Designing a nanobody against a Desulfosarcina WGR domain protein

The target is a WGR domain-containing protein from Desulfosarcina, possibly just one domain of it. The binder is a 126-residue nanobody.

Target sequence: MTEIAAVKIKKPRQLSLFPEIICSAYLVATESPRSAFYRIWIEANAGLFMVCKESGGNDKVIDQRAWSFDSLEDARKLFDRKVKSKSNPDRKSPRKYTIVYNI

Starting nanobody: QVQLQESGGGLVAAGGSLRLSCAASGNFSILILMGWYRQAPGKERELVASILVNGLASYADSVKGRFTISRDNAKNTVYLAMASLKPEDTAVYYCAANDPDDREVNLSGEGTFDYWGQGTQVTVSS

The predicted pose of the binder on its target:
């Protein structure tokens, strides 16, 4: 059961075009030859919660994805799962990510 | 479901500017990702730019700094402002949008776009 309607109320006198960042995580792979990074965050905008992800190496973004949700709860579940999966020391990928921040 | 209609193409001298528009209509509440592709004669269709509903955009390296993608969500319209045009930009430009029921999008366009416009010709003379 999700309680999403009250969290998504937009103030009628403010139509903001700037996304509101709800949470954000940044991860790096210390052993990767291209200094791999992984950035993921949740934004609220226009009645949606967007999980956004950028990743790449050598300070270049190589992959950008987004997932849209009607509730913060569902967006948060995906965000947490992605961070946990990427920072898992037993993951199958040769890229071993460490969390720089998760706020 | 989604119908896309491009406009704004034409003939322009090198160094000139054009602004493409693409209006979306149909049975949907919002399109999460919209984008522009182009196809030159004898070449494969390539992504030019894409833009999320929140304004996050991605560009092909060949157009960075010269092209700007933008959108007006109230009108379900995406734009491509093209400046410093080169003869190499000559192509048919296609508008694209994701399936409104699909929650995941890739800004590179891979596996994302399901609806396409008819295309608008841009010709840059040298």
């Amino acid at each position: 059961m999700t309680e999403i309607a009250a969290v998504k109320i937009k103030k009628p006198r403010q139509l903001s075009l700037f996304p509101e960042i709800i949470c954000s995580a940044y991860l790096v792979a210390t052993e990767s030859p291209r200094s791999a990074f992984y950035r993921i965050w949740i934004e609220a905008n226009a009645g949606l919660f967007m999980v956004c992800k950028e990743s790449g190496g050598n300070d270049k973004v190589i992959d950008q994805r987004a997932w849209s949700f009607d509730s913060l709860e569902d967006a948060r579940k995906l965000f947490d799962r992605k961070v946990k999966s990427k920072s898992n020391p037993d993951r199958k990928s040769p890229r071993k990510y460490t969390i720089v921040y998760n706020i | 479901q989604v119908q896309l209609q491009e406009s704004g193409g034409g003939l322009v001298a090198a160094g000139g500017s054009l602004r493409l528009s693409c209006a979306a209509s149909g049975n949907f509440s919002i399109l999460i990702l919209m984008g522009w592709y182009r196809q030159a004669p004898g070449k494969e269709r390539e992504l030019v730019a894409s833009i999320l509903v929140n304004g996050l955009a991605s560009y092909a390296d060949s157009v960075k700094g010269r092209f700007t993608i933008s959108r007006d969500n109230a009108k379900n319209t995406v734009y491509l402002a093209m400046a410093s045009l080169k003869p190499e930009d000559t192509a048919v430009y296609y508008c694209a949008a994701n399936d409104p029921d699909d929650r995941e999008v890739n800004l590179s366009g891979e596996g994302t776009f399901d609806y396409w416009g008819q295309g608008t010709q841009v010709t840059v003379s040298s």

The target site comprises a strand running from Ile62 to Phe69, neighbouring strand residues including Trp41, Glu43, Leu48 and Met50, and a loop stretch from Val7 to Leu15. Initially, the nanobody's CDR3 pairs backbone to backbone with target Gln64, Ala66 and Ser68, while CDR2 rests against target Met50 and Glu43. Numbering is sequential along each chain, with no antibody scheme applied.

All structures and outcomes here are computed predictions, and none comes from an assay. Every mutation is in the nanobody, and each mutant is built on and compared with the best design so far.

1. What does Ala57→Thr/Asn106→Gly do, given that Ala57 in CDR2 grazes target Gln64 and Asn106 in CDR3 packs against target Arg65? The mutant underperforms in silico, and the starting design stays. No reliable pose emerges. Glycine may loosen the paired CDR3 strand, though the two mutations are not tested separately.

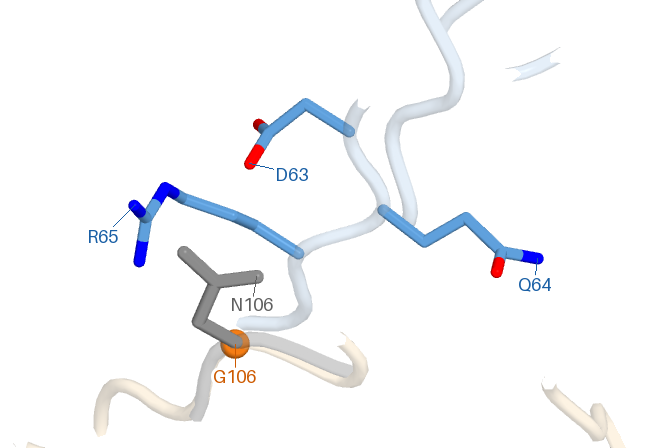
Asn106→Gly near target Asp63, Gln64 and Arg65, with the old side chain gray, the new one orange and target residues blue. Each close-up shows one of several predicted models, with close polar atoms joined by dashes; the text follows the consensus of the predictions, so the two can differ.

2. How does Ser58→His/Asn106→Tyr fare, when Ser58 lightly brushes target Gln64 and Asn106 lies against target Arg65? The pair is expected to hurt and is dropped. The model cannot place this mutant with confidence, so it is only a guess that tyrosine is too bulky beside the arginine.

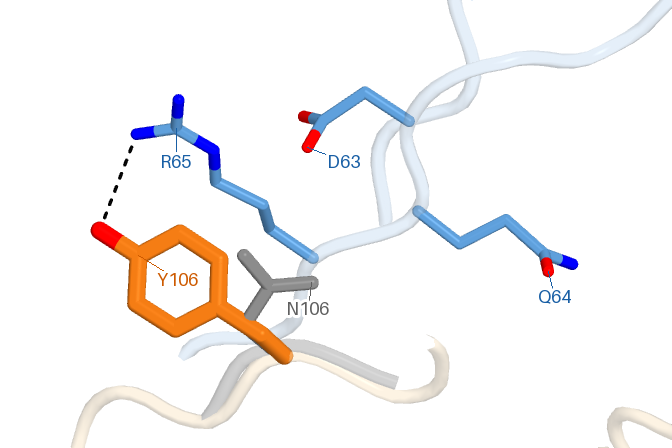
Asn106→Tyr beside target Asp63, Gln64 and Arg65.

3. In CDR1, Ile30 skims target Leu48 and Ile32 packs on target Ser68. Arg103 pairs with that serine's backbone and forms a salt bridge with target Asp70, while Val105 pairs with target Ala66. What follows from Ile30→Phe/Ile32→Leu/Arg103→Gly/Val105→Pro? The mutant underperforms badly in silico, with no dependable pose. Proline lacks a backbone NH and glycine favors flexibility, so both plausibly undermine the strand pairing.

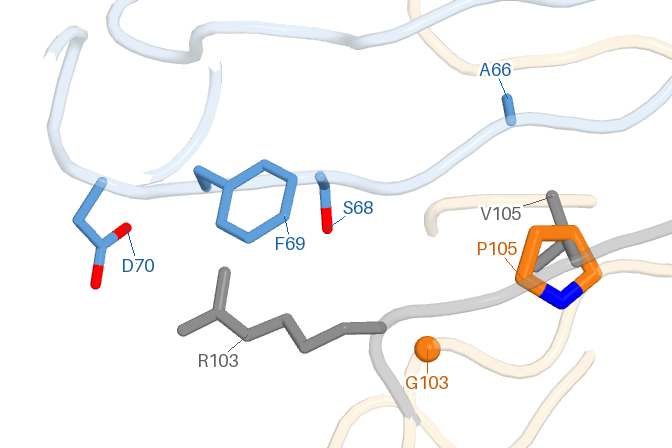
Arg103→Gly/Val105→Pro laid onto the earlier pose, near target Ala66, Ser68, Phe69 and Asp70.

4. Asn106 rests on target Arg65, and Ser108 has no lasting target contact. What comes of Asn106→Ile/Ser108→Thr? It outperforms the start by a wide margin in silico, and both mutations are carried forward. Ile106 still packs on Arg65, while Thr108 packs on target Ile62, Asp63 and Gln64 and hydrogen-bonds to the Gln64 backbone. Nanobody Leu56 also gains contact with target Trp41. Both new side chains are beta-branched, which probably steadies an extended strand.

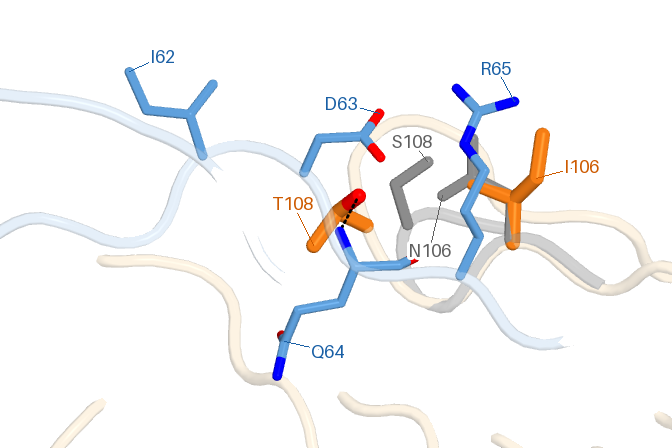
Asn106→Ile/Ser108→Thr alongside target Ile62, Asp63, Gln64 and Arg65.

5. What happens with Ile32→Tyr/Leu56→Pro/Ala57→Glu/Val105→Leu? Ile32 now only skims target Leu48, Met50 and Ser68, Leu56 packs on target Trp41, Ala57 grazes target Gln64, and Val105 pairs with and packs on target Ala66. These mutations are expected to hurt greatly and are discarded. No credible pose remains to show why, although leucine is a weaker strand former than valine and proline could distort CDR2.

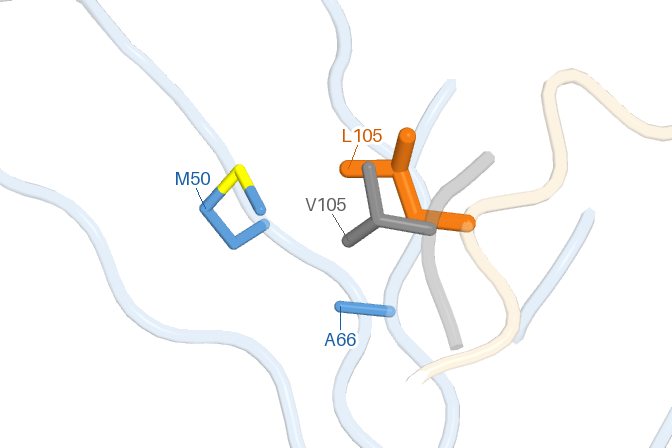
Val105→Leu near target Met50 and Ala66.

6. Ser29 makes no stable target contact, and Ile32 sits at the fringe of target Leu48, Met50 and Ser68. Does Ser29→Asp/Ile32→Val change the prediction? The pair is expected to help, and this mutant becomes the best design so far. Asp29 forms a salt bridge with target Arg13, packs against it and hydrogen-bonds to its backbone, while Val32 stays peripheral. Nanobody Ile30 gains packing on target Leu15, and nanobody Asn54 on target Met50. An acid likely suits this positively charged loop, though valine may contribute.

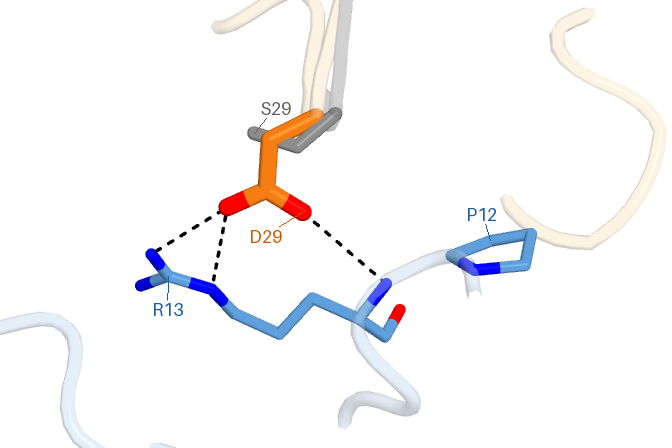
Ser29→Asp near target Pro12 and Arg13, with the old binder laid onto the new pose.

7. Val53 packs on target Met50 and Ser58 now hydrogen-bonds to target Gln64, while Asp102 and Phe113 have no regular partner. Where does Val53→Ile/Ser58→His/Asp102→Thr/Phe113→Tyr land? It comes out about level in silico and is not adopted. Ile53 reaches target Leu15 as well as Met50, and nanobody Asn27 engages the target loop. However, nanobody Ile30 loses Leu15 and His58 only brushes Gln64, so gains and losses may cancel.

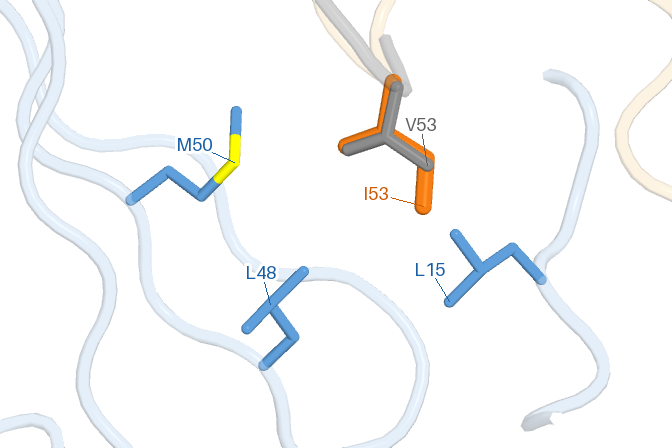
Val53→Ile among target Leu15, Leu48 and Met50.

8. Val105 and Leu107 pair with the backbones of target Ala66 and Gln64 and pack along that strand. What is the effect of Val105→Leu/Leu107→Ile? The mutant underperforms heavily in silico. The backbone bonds survive and Ile107 keeps its packing, but Leu105 no longer packs on Ala66. Nanobody Ser58 loses its bond to Gln64, and nanobody Thr108 leaves target Ile62. Side-chain shape seems to matter here even when greasiness is conserved.

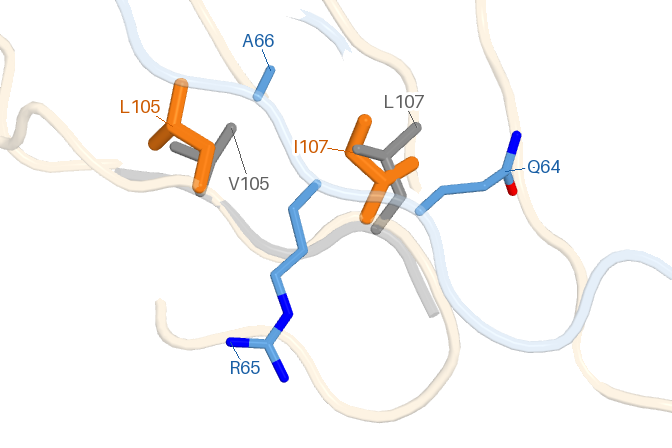
Val105→Leu/Leu107→Ile facing target Gln64, Arg65 and Ala66.

9. Asn27 grazes target Lys10, Ser58 bonds to target Gln64, Glu104 forms a salt bridge with target Arg65 and packs on target Trp67, and Thr108 grips target Ile62 to Gln64. What about Asn27→Asp/Ser58→Tyr/Glu104→Met/Thr108→Trp? The set is expected to hurt severely. Asp27 packs on Lys10 and Met104 still lies on Trp67, but the salt bridge is gone, and neither Tyr58 nor Trp108 bonds to Gln64. The added bulk apparently cannot replace those polar links.

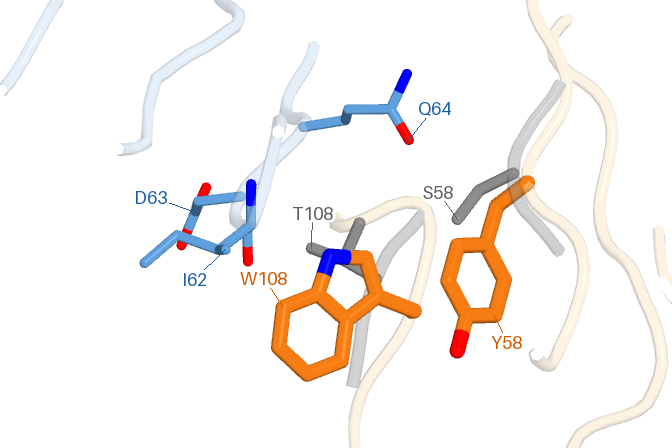
Ser58→Tyr/Thr108→Trp around target Ile62, Asp63 and Gln64.

10. With Ile106 on target Arg65 and Thr108 against target Ile62, Asp63 and Gln64, how does Ile106→Leu/Thr108→Val compare? In silico it underperforms the best design so far by a long way. Leu106 still packs on Arg65, and Val108 pairs with and packs on Gln64 but gives up Ile62 and Asp63. Nanobody Leu107 also loses Arg65. The missing hydroxyl at 108, the lost beta-branching at 106, or both could be responsible.

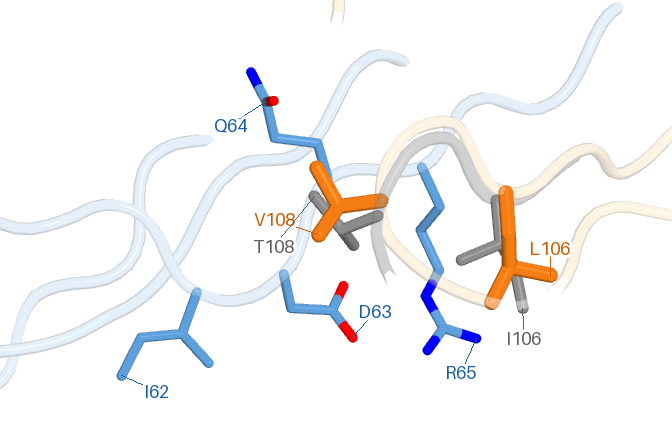
Ile106→Leu/Thr108→Val next to target Ile62, Asp63, Gln64 and Arg65.

11. Ile30 packs on target Leu15, and Val32 lightly meets target Met50 and Ser68. What does Ile30→Glu/Val32→Thr bring? The change is expected to hurt sharply. The pose shifts, neither new residue holds a target contact, and nanobody Asp29 loses its salt bridge with target Arg13. Polar side chains probably fit poorly against this hydrophobic patch.

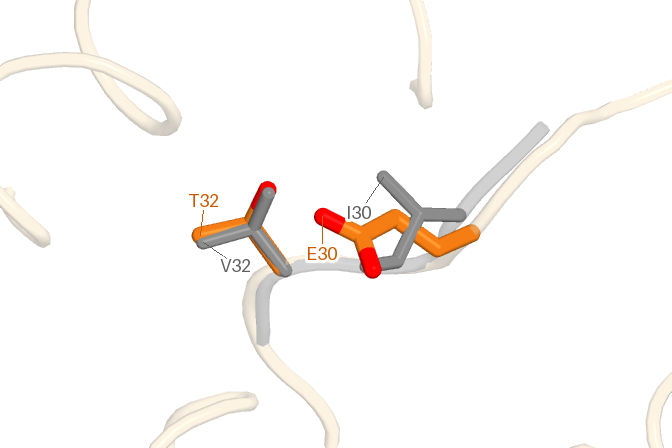
Ile30→Glu/Val32→Thr, with the old binder laid onto the new pose and no target residue close enough to draw.

12. What results from Ile30→Pro/Leu107→Ile, where Ile30 covers target Leu15 and Leu107 pairs with target Gln64 and packs on target Arg65? The mutant underperforms markedly in silico and has no trustworthy pose. Proline may bend CDR1 away, but Ile107 also features in mutant 8, so either mutation could be at fault.

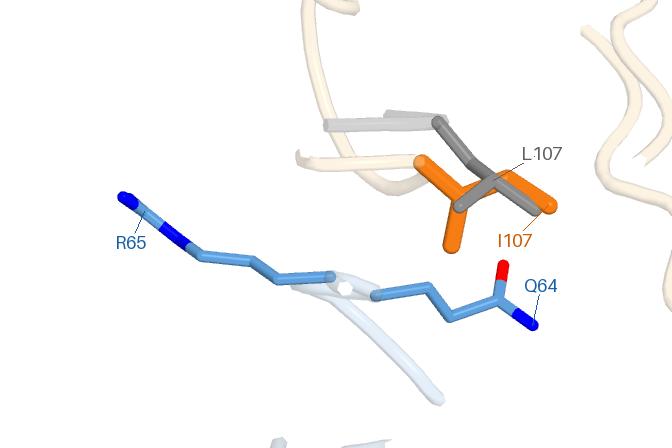
Leu107→Ile laid onto the earlier pose, beside target Gln64 and Arg65.

13. Ala57 grazes target Gln64 and Ser58 hydrogen-bonds to it, while Pro100 and Asp114 lack steady contacts. How does Ala57→Thr/Ser58→His/Pro100→Thr/Asp114→Ala turn out? It outperforms the best design so far in silico, and all four mutations are kept. The Thr57 backbone bonds to Gln64, His58 only brushes that residue, Thr100 skims target Leu48, and Ala114 stays clear. Nanobody Asn27 bonds to the backbones of target Lys8 and Lys10, and nanobody Leu56 trades target Trp41 for target Glu54. No single cause stands out, but Thr57 and His58 are tolerated here, which hints that position 106 was the trouble in mutants 1 and 2.

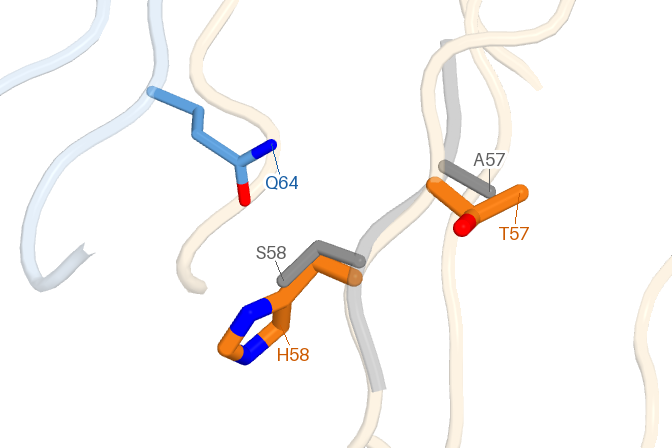
Ala57→Thr/Ser58→His near target Gln64.

14. Leu52 packs on target Ala66, and Ile106 on target Arg65. What is predicted for Leu52→Phe/Ile106→Pro? It is expected to hurt a great deal. Phe52 spreads over target Met50, Ala66, Trp67 and Ser68, but Pro106 loses Arg65, and nanobody Val53, Asn54 and Leu56 each lose packing. The ring may crowd its CDR2 neighbours, and proline probably disturbs the CDR3 strand.

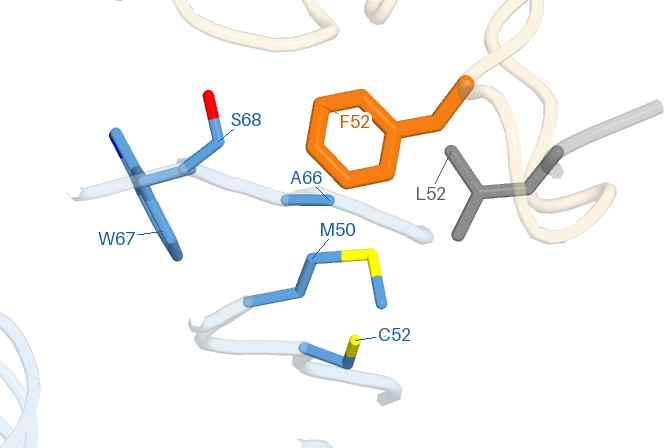
Leu52→Phe among target Met50, Cys52, Ala66, Trp67 and Ser68.

15. Asn54 hydrogen-bonds to target Glu43 and packs on it and on target Met50, while Leu56 lies against target Glu54. What does Asn54→Leu/Leu56→Gly amount to? The prediction is essentially unchanged, so the best design so far stays. Leu54 packs on target Pro19, Glu43, Asn45 and Met50, and Gly56 has no lasting contact. Broader packing may offset the lost hydrogen bond and Leu56 contact.

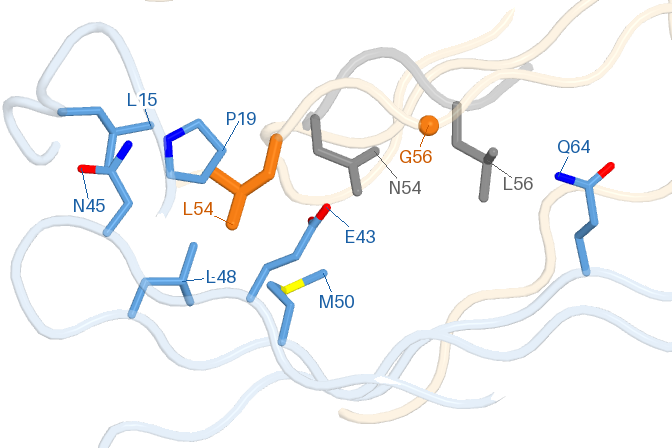
Asn54→Leu/Leu56→Gly with target residues including Pro19, Glu43, Asn45 and Met50.

16. Leu56 touches target Glu54, and Leu107 pairs with target Gln64 while packing on it and on target Arg65. How does Leu56→Asn/Leu107→Asn perform? It underperforms drastically in silico, and no pose can be assigned with confidence. Since mutant 15 manages without Leu56, the likelier cause is the loss of hydrophobic packing at 107.

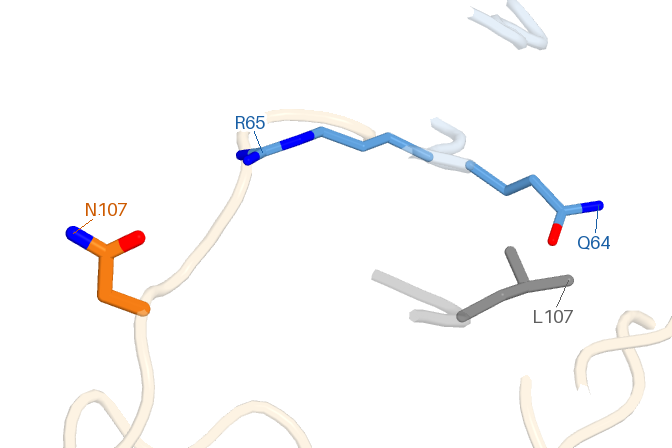
Leu107→Asn laid onto the earlier pose, by target Gln64 and Arg65.

17. Val32 skims target Met50 and Ser68, and Arg103 bonds to the Ser68 backbone and packs on target Phe69. What does Val32→Ser/Arg103→Trp do? The pair is expected to hurt substantially and yields no reliable pose. Serine removes hydrophobic surface, and tryptophan may fit poorly where a flexible arginine lay, but their effects cannot be separated.

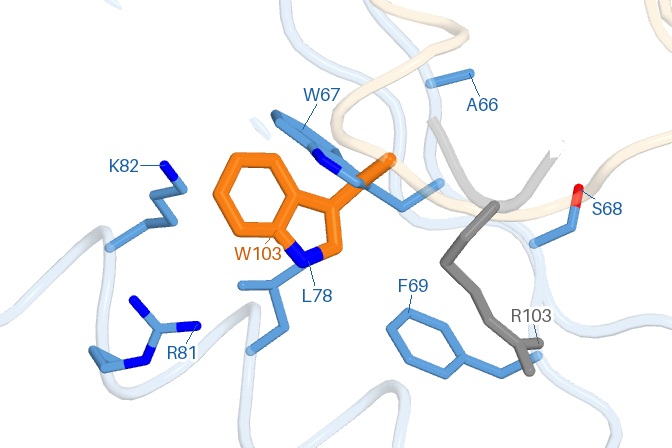
Arg103→Trp laid onto the earlier pose, near target Trp67, Ser68, Phe69, Arg81 and Lys82.

The best design overall is mutant 13, which carries Ser29→Asp/Ile32→Val/Ala57→Thr/Ser58→His/Pro100→Thr/Asn106→Ile/Ser108→Thr/Asp114→Ala. It far outperforms the start in silico, and its interface is predicted with confidence.

Final sequence: QVQLQESGGGLVAAGGSLRLSCAASGNFDILVLMGWYRQAPGKERELVASILVNGLTHYADSVKGRFTISRDNAKNTVYLAMASLKPEDTAVYYCAANDTDDREVILTGEGTFAYWGQGTQVTVSS

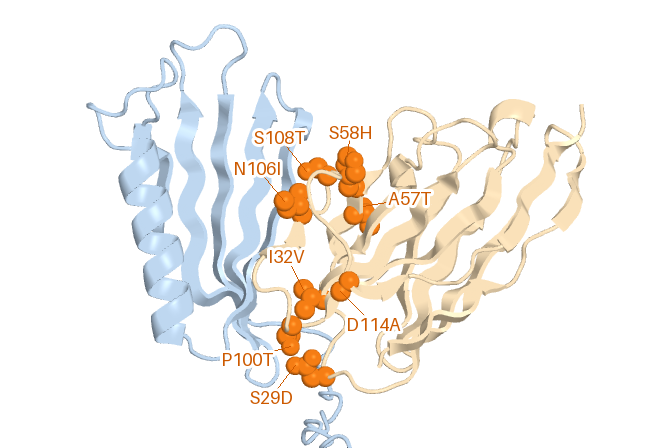
The final complex, with the target pale blue, the nanobody pale orange and side chains that differ from the start as orange spheres.

The predictions favor a binder whose CDR3 runs as a strand along target Gln64 to Ser68. Nanobody Arg103, Val105 and Leu107 supply the backbone pairing, and Glu104 meets target Arg65 with an opposite charge. Beta-branched Ile106 and Thr108 are favored as a pair, with the threonine hydroxyl bonding to the target backbone.

Against the basic target loop, the predictions favor acids and hydrogen-bonding groups: nanobody Asp29 at target Arg13, and nanobody Asn27, Asp99 and Asp101 at target Lys10. The target's Leu15, Leu48, Met50 and Ala66 appear to suit modest aliphatic side chains, supplied by nanobody Ile30, Leu52 and Val53, with Val32 at the edge. Nanobody positions 54 and 56 to 58 seem more forgiving.

The predictions disfavor glycine, proline or bulky aromatics in the paired CDR3 stretch, leucine at 105, replacement of Leu107, and polar residues at 30 and 32. Each is tested only alongside other mutations, so these warnings are inferences.